# Shaping a nanobody against PqqD

Our target is coenzyme PQQ synthesis protein D (PqqD) from Nocardia: MTPKQLADISVALQPHAVCRRTTSGLTMLFDRAKGVMYELNESASAIVELLSTDPMPVGQIVDTLCAQFEAPSEEIAADVQVFVDDFLEAGMLKTS

Our starting nanobody, numbered sequentially along the chain, is: QVQLQESGGGLVQAGDSLRLSCTTSGSLSSFAAVGWFRQAPGEEREFGASITKTGILVYADSVKGRFTISRDNAKNTVYLQMNSLKAEDTAVYYCAAAIGRPGPEVEDYDYWGQGTQVTVSS

Modelled complex:
Amino acid sequence: MTPKQLADISVALQPHAVCRRTTSGLTMLFDRAKGVMYELNESASAIVELLSTDPMPVGQIVDTLCAQFEAPSEEIAADVQVFVDDFLEAGMLKTS
Amino acid sequence: QVQLQESGGGLVQAGDSLRLSCTTSGSLSSFAAVGWFRQAPGEEREFGASITKTGILVYADSVKGRFTISRDNAKNTVYLQMNSLKAEDTAVYYCAAAIGRPGPEVEDYDYWGQGTQVTVSS
Repeated sequence: MTPKQLADISVALQPHAVCRRTTSGLTMLFDRAKGVMYELNESASAIVELLSTDPMPVGQIVDTLCAQFEAPSEEIAADVQVFVDDFLEAGMLKTS
Repeated sequence: QVQLQESGGGLVQAGDSLRLSCTTSGSLSSFAAVGWFRQAPGEEREFGASITKTGILVYADSVKGRFTISRDNAKNTVYLQMNSLKAEDTAVYYCAAAIGRPGPEVEDYDYWGQGTQVTVSS
């Protein structure tokens, strides 16, 4: 999937993907179906926070993170793509 | 061809700590995830913890709060710090590496170490 193809796809958290924010400000993501817990980094935490209210196109996720982080936009887009691909495969995200 | 070498297993008493190491023959950045499974006698291999290429940490509920996974990319090594060990933690601990995607299932992992025995006596 190319970055342009991914940018138009909206993603959302699955209902069984439970979020909890830590005191450090990072996000814990619980998969109640498989009995595992994810301790997210800063960028992944920001993505999950954006998705906590509504589904969002991946391109909009990238644009929002580019405003928050001082990394090249190409790196942010690649990181978002990896996160989305991995968590779609893990069953924690869905397309909408 | 990937080789994984575990070390740090042994016999300890309940309540003790132990740190396992897994050194990979290639750069850790070449894997989607590196992690640890364990297998108690008569049981299937059970996911313990993993760390993804991007630094996301993944833990099974059974070890949450007691085990901490970490890595040192310069040494191509992943660590499992096991605290407050219990008799039910007795198992062979396997390091495993995934090429394509991270995940908590045995089937997600392409390469496996030989295993290191951890025995927790009461």

Every structure and binding outcome here is computed, and none is measured.

## The CDR3 loop

We begin with p.Pro104Ile, at a CDR3 proline that rests against the target's Val36. Predicted affinity increases, and this mutant becomes the incumbent, the design we build on. Isoleucine keeps Val36 and also reaches target Lys34, while binder Tyr59 picks up target Glu39. A longer, branched side chain probably covers this patch better, though removing proline may also relax the loop.

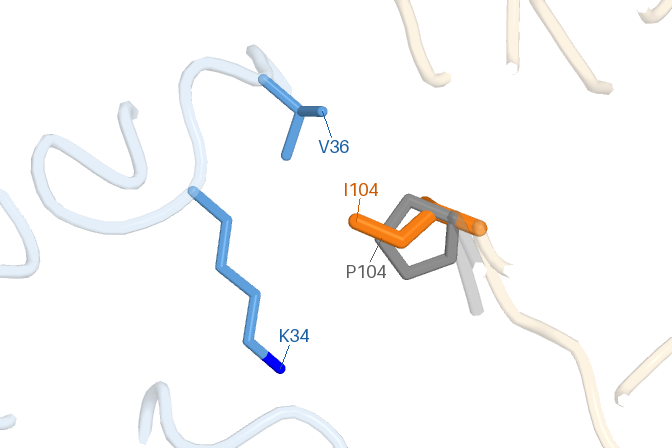
Here is p.Pro104Ile, with the old side chain gray, the new one orange, and target Lys34 and Val36 blue. Dashes in these pictures mark polar contacts in a single prediction; the discussion ignores those that don't recur across predictions.

## CDR2 and the target's strand

Next comes p.Ile56Leu, where the isoleucine nestles among the target's Tyr38, Leu40 and Phe87. The mutation is expected to hurt, so we keep isoleucine. Leucine holds Leu40 and Phe87 but trades Tyr38 for target Asn41. These side chains are equal in size and similarly greasy, which suggests that the position of the branch matters.

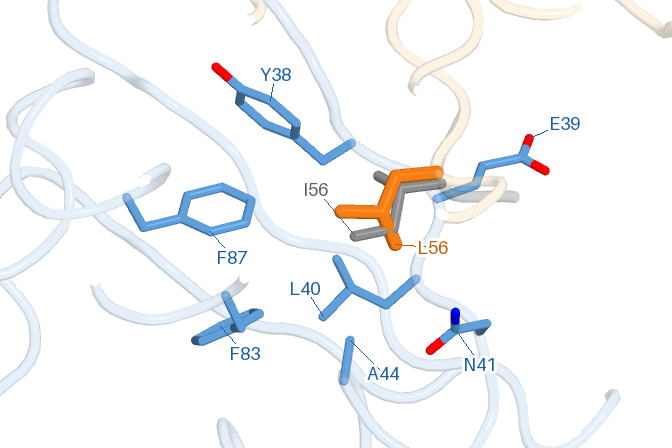
We see p.Ile56Leu among target Tyr38, Leu40, Asn41 and Phe87.

In p.Val58Gln/p.Pro102Arg, we replace a valine touching target Val36 and Tyr38, and a CDR3 proline touching target Asp86. Predicted affinity decreases sharply. Gln58 loses Val36, as does the binder's framework Phe47, while Arg102 forms a salt bridge with Asp86 and meets target Phe87. A polar amide may suit the hydrophobic patch poorly, or the loop may miss its rigid proline; we cannot separate the two.

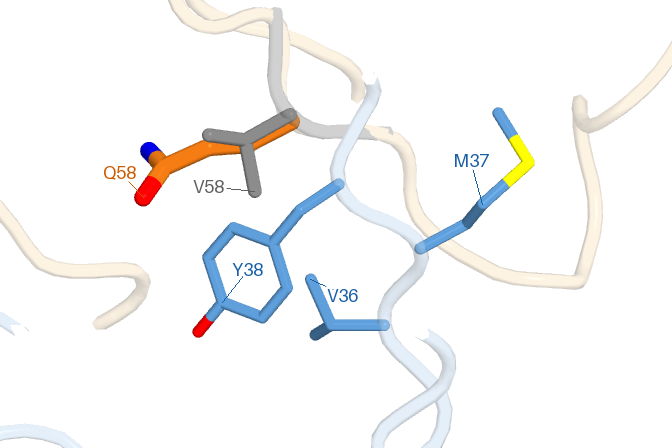
This view shows p.Val58Gln beside target Val36, Met37 and Tyr38.

What about p.Leu57Lys? The leucine lies against target Glu39, and their backbones share a hydrogen bond. Predicted affinity is about the same, and the incumbent stays. Lysine preserves both interactions but forms no salt bridge, despite the opposite charge. The backbone seems to do the work here.

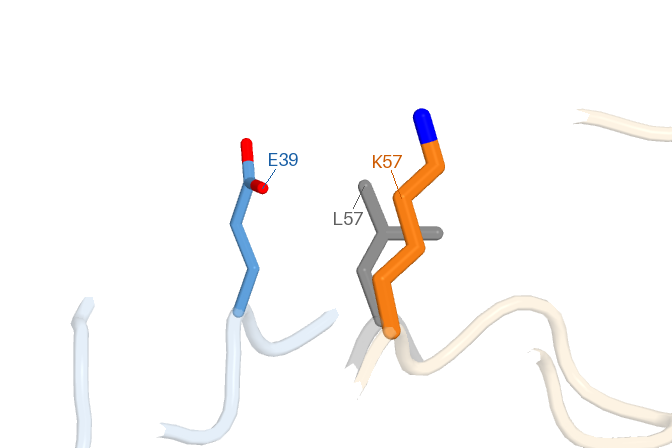
Here p.Leu57Lys appears next to target Glu39.

With p.Leu57Thr/p.Gly100Ser, we change that same neighbour of Glu39, plus a CDR3 glycine with no lasting target contact. The mutant ties with the incumbent in silico and is set aside. Thr57 keeps the backbone bond and adds a hydrogen bond to Glu39, Ser100 stays uninvolved, and binder Ile56 loses target Tyr38. A new hydrogen bond may bring little when it merely replaces bonds to water.

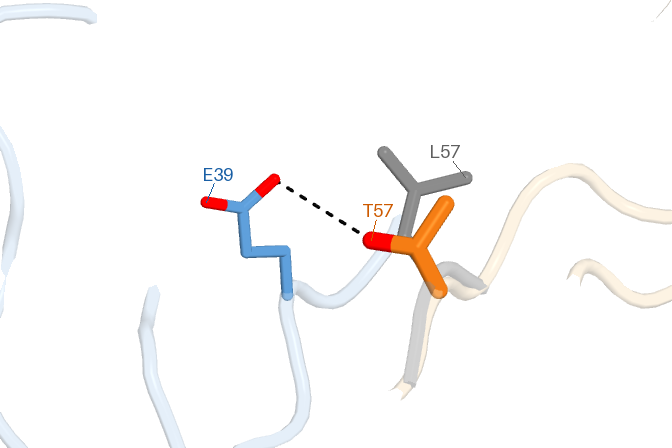
Target Glu39 is drawn alongside p.Leu57Thr.

Now consider p.Thr52Tyr/p.Leu57Lys. Thr52, in CDR2, has no stable partner on the target, and Leu57 again pairs with target Glu39. The combination is predicted to improve binding, and we carry both mutations forward. Tyr52 now leans on target Tyr38, Lys57 keeps only the backbone bond, and binder Ile56 shifts from Tyr38 to target Asn41. Since lysine alone makes no clear difference, the tyrosine is the likely contributor, perhaps by filling space that threonine leaves open.

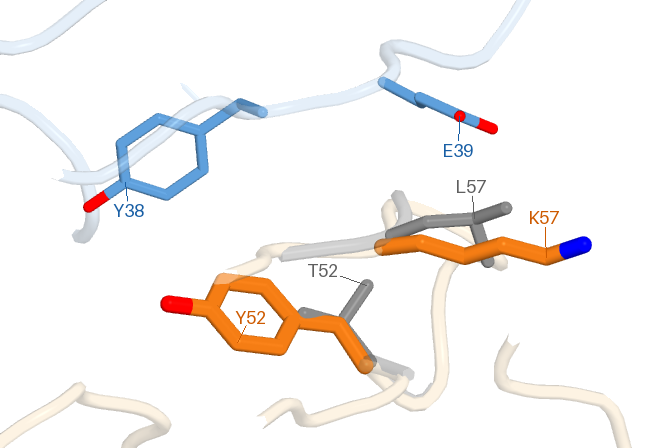
We see p.Thr52Tyr/p.Leu57Lys with target Tyr38 and Glu39.

The mutation p.Tyr52Phe removes the hydroxyl from that ring beside target Tyr38. It is expected neither to help nor to hurt, so tyrosine stays. Phenylalanine still meets Tyr38 and also touches target Phe87. We can infer that the hydroxyl is dispensable.

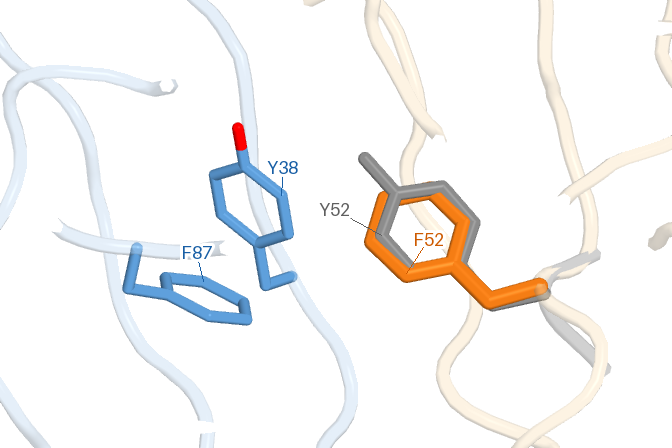
This is p.Tyr52Phe near target Tyr38 and Phe87.

We make the same chemical change in p.Tyr59Phe, where the tyrosine touches target Glu39 and bonds, backbone to backbone, with target Met37. Predicted affinity holds steady, and the incumbent remains. Phenylalanine retains both interactions, so this hydroxyl also appears to add little.

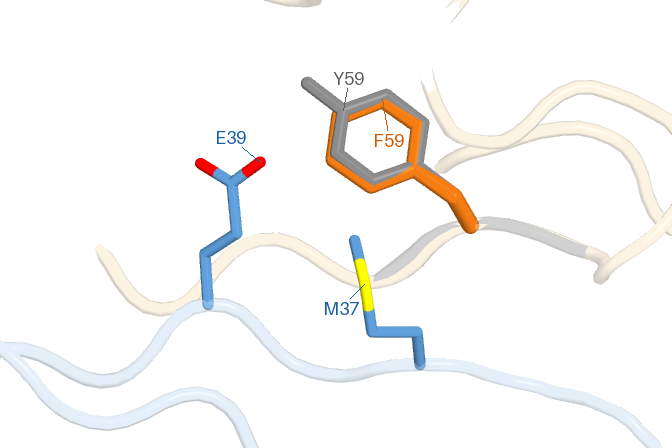
Target Met37 and Glu39 accompany p.Tyr59Phe.

## The target's helical face

Take p.Thr54Leu/p.Arg101Lys. In CDR2, Thr54 makes a backbone hydrogen bond to target Asn41; in CDR3, Arg101 lies against target Glu89 in a salt bridge. This mutant underperforms in silico. Yet both interactions survive, and Leu54 adds contacts with target Asp79 and Val82, so the contacts offer no clear explanation. Leucine beside a carboxylate could be costly, as could losing arginine's broad charged group.

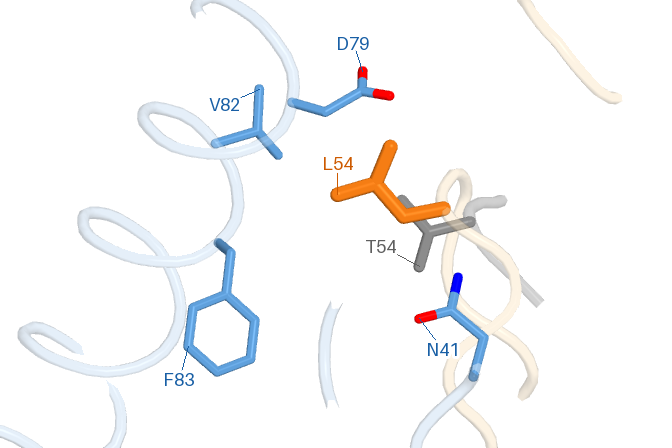
Here is p.Thr54Leu with target Asn41, Asp79 and Val82.

In p.Thr54Leu/p.Ile56Leu, we alter the threonine bonded to target Asn41 and the isoleucine now touching target Leu40, Asn41 and Phe87. The pair is predicted to impair binding severely. Leu54 again reaches Asp79 and Val82, while Leu56 exchanges Asn41 for target Ala44 and Phe83. Leucine at 56 is unfavorable alone in an earlier incumbent, and the mutation at 54 may compound a poor fit.

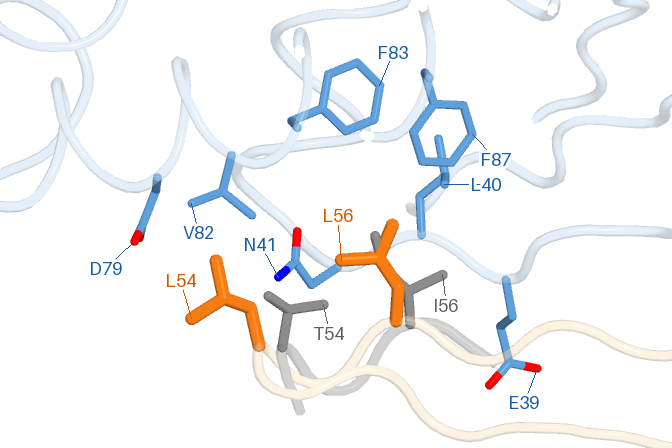
We see p.Thr54Leu/p.Ile56Leu among target Leu40, Asn41, Asp79, Val82, Phe83 and Phe87.

With p.Thr54Ile/p.Ile56Leu, we start from those same contacts, but position 54 stays beta-branched, like threonine. This is expected to reduce affinity greatly. Ile54 keeps the backbone bond and touches target Val82, and Leu56 meets target Leu40, Phe83 and Phe87. Branching at 54 does not rescue the pair, so threonine's small size or polarity may be what counts.

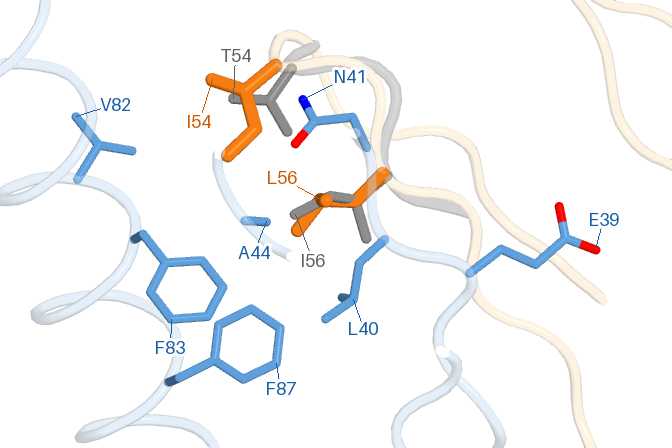
This view places p.Thr54Ile/p.Ile56Leu beside target Leu40, Asn41, Val82, Phe83 and Phe87.

## Around the target's Val36 and Tyr38

Our next mutant, p.Val58Ala/p.Ile99Val, trims the valine on target Val36 and Tyr38, along with a CDR3 isoleucine that has no persistent target contact. Predicted affinity is essentially unchanged, and we adopt neither mutation. Ala58 keeps only Tyr38, and Val99 remains unengaged. Binder Phe47 loses Val36, while binder Tyr52 moves from Tyr38 to target Phe87. Apparently the interface can adjust to a smaller residue at 58.

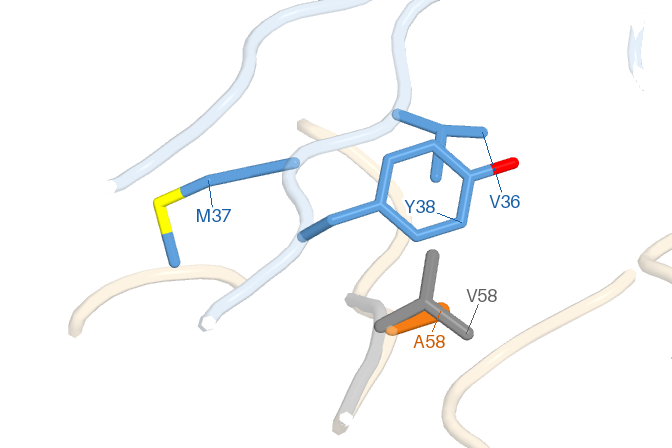
Target Val36, Met37 and Tyr38 are shown with p.Val58Ala.

Then we have p.Tyr52His/p.Val58Met. Both original residues touch target Tyr38, and the valine also touches target Val36. Together the mutations are expected to hurt. The new residues keep the same partners, so contacts alone do not tell us why. Perhaps the long, flexible methionine fits less comfortably, or histidine is a poorer partner in its company.

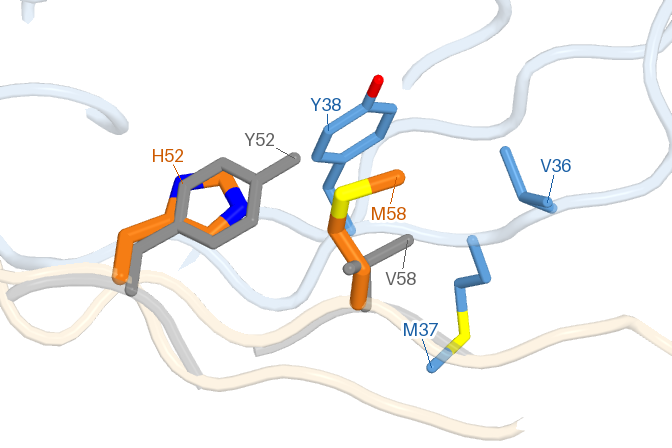
Here is p.Tyr52His/p.Val58Met by target Val36, Met37 and Tyr38.

The mutation p.Tyr59Gly removes the whole side chain from a residue that touches target Glu39 and pairs with the backbone of target Met37. In silico it performs on a par with the incumbent, which we retain. Glycine keeps the backbone bond, and binder Lys57 now lies against Glu39. As at 57, the main chain seems to matter most.

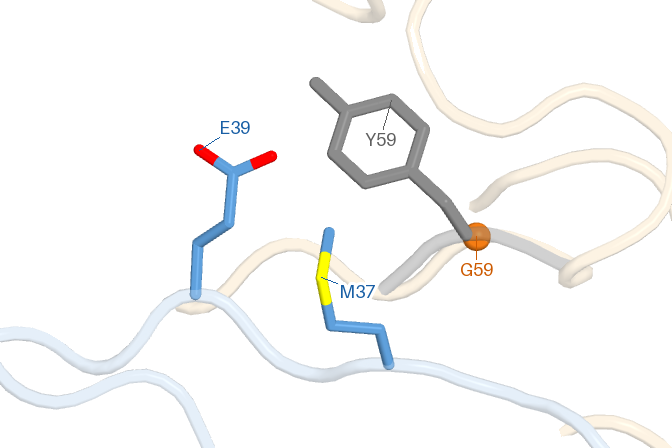
We see p.Tyr59Gly with target Met37 and Glu39.

## Between the target's strand and helix

Now take p.Ile56Trp/p.Pro102Ser. The isoleucine sits among target Leu40, Asn41 and Phe87, and the proline rests on target Asp86. Predicted affinity decreases. Tryptophan keeps isoleucine's partners, hydrogen-bonds to Asn41 and spreads onto target Ala44, Phe83 and Asp86, while Ser102 only grazes Asp86. Wider contact need not mean a better fit: the indole may crowd the site, or serine may loosen CDR3.

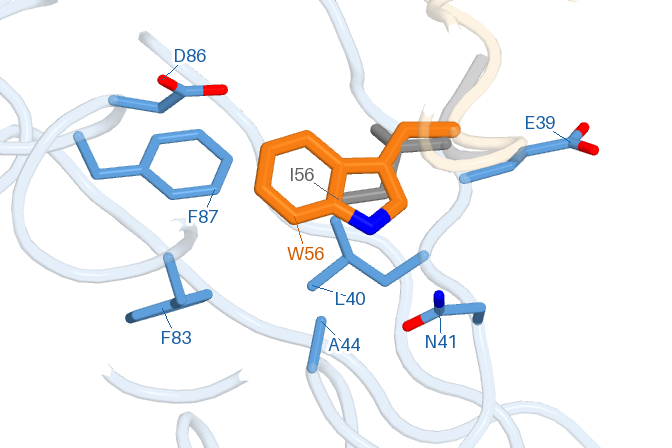
This is p.Ile56Trp amid target Leu40, Asn41, Ala44, Phe83, Asp86 and Phe87.

In p.Tyr52Leu/p.Tyr59Leu, we replace the rings that touch target Tyr38 and Glu39, respectively. The mutant is predicted to impair binding. Leu52 has no lasting hold on the target, whereas Leu59 keeps its backbone bond and touches target Met37 and Glu39. Since position 59 tolerates even glycine, the missing ring at 52 is the likelier cause.

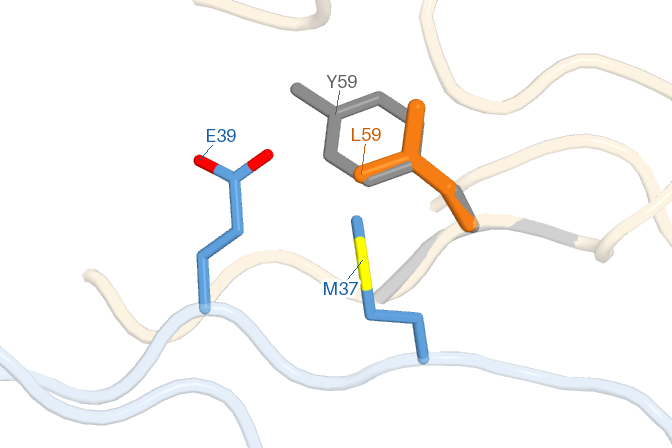
Target Met37 and Glu39 appear with p.Tyr59Leu.

With p.Tyr52Arg/p.Arg101Ile, we change the ring on target Tyr38 and the arginine paired with target Glu89. This combination underperforms in silico. Arg52 leaves Tyr38 for a salt bridge with target Asp86. Ile101 gives up Glu89 and also touches Asp86, which binder Pro102 loses. The new charge pair apparently fails to repay the interactions given up.

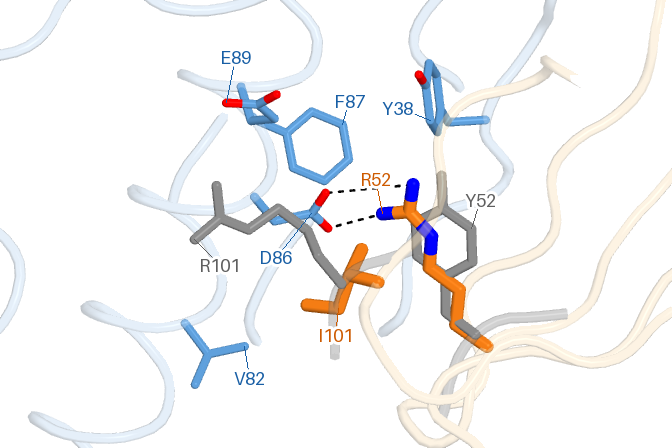
Here is p.Tyr52Arg/p.Arg101Ile with target Tyr38, Asp86 and Glu89.

Consider p.Val58Leu/p.Pro102Gly, at the valine against target Val36 and Tyr38 and the proline against target Asp86. It is expected to reduce affinity. Leu58 keeps both partners, but Gly102 disengages. Binder Phe47 and Ile104 also lose Val36, and binder Tyr52 loses Tyr38. A bulkier residue at 58 may displace its neighbours, a more flexible CDR3 may drift, or both.

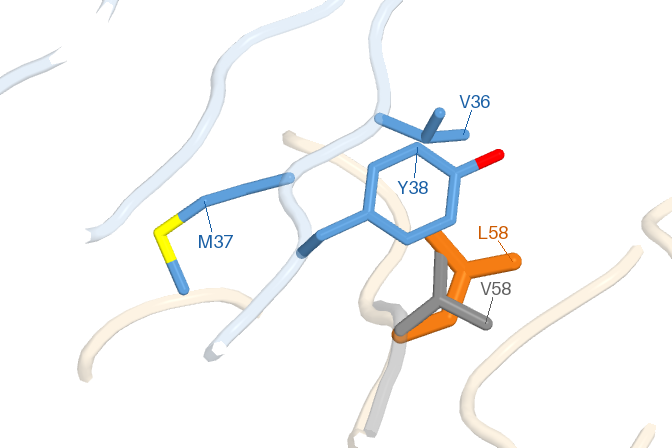
We see p.Val58Leu near target Val36, Met37 and Tyr38.

The mutation p.Tyr52His, on its own, changes the ring beside target Tyr38. Predicted affinity stays about level, and we keep tyrosine. Histidine merely brushes Tyr38, while binder Ile56 regains it. So a flat ring at 52 may matter more than that particular contact, and methionine becomes the likelier liability in p.Tyr52His/p.Val58Met.

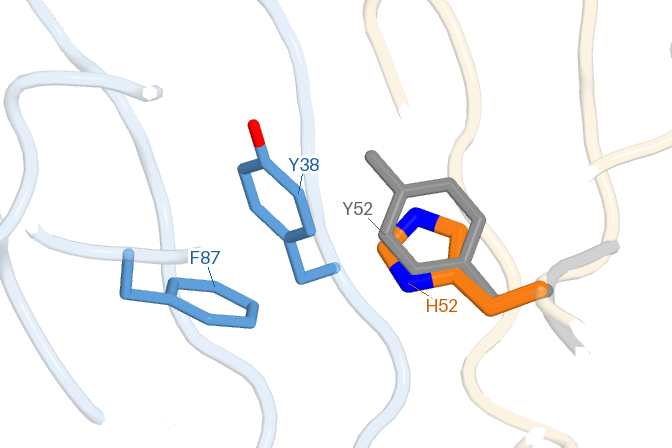
This view shows p.Tyr52His with target Tyr38 and Phe87.

## The whole interface

Our best design is p.Thr52Tyr/p.Leu57Lys/p.Pro104Ile. It far outperforms the starting nanobody in silico, and its interface is predicted with confidence.

Its sequence is: QVQLQESGGGLVQAGDSLRLSCTTSGSLSSFAAVGWFRQAPGEEREFGASIYKTGIKVYADSVKGRFTISRDNAKNTVYLQMNSLKAEDTAVYYCAAAIGRPGIEVEDYDYWGQGTQVTVSS

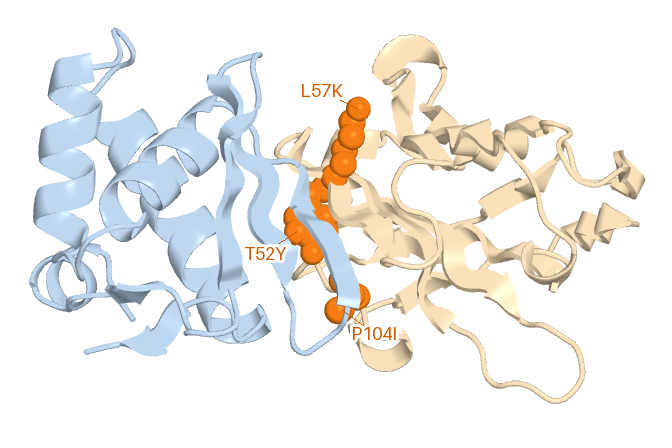
The whole complex shows the target in pale blue and the binder in pale orange, with the mutated side chains as orange spheres.

So what does PqqD want from a binder? The predictions favor backbone pairing of binder positions 57, 59 and 61 with target Glu39, Met37 and Gly35, with considerable freedom in the side chains at 57 and 59. Around that pairing, they favor isoleucine at 104 against target Lys34 and Val36, an aromatic ring at 52 near target Tyr38, and a small nonpolar residue at 58.

Toward the helix, they favor isoleucine at 56 against target Leu40 and Phe87. They also support keeping binder Thr54, Arg101 and Pro102, which meet target Asn41, Glu89 and Asp86, although that evidence comes only from paired mutations.

The predictions argue against leucine at 56. Less certainly, they discourage tryptophan there, larger hydrophobic residues at 54, longer side chains at 58, and losing either the ring at 52 or the proline at 102. On this modelled surface, a side chain's shape seems to matter more than how much of the target it reaches.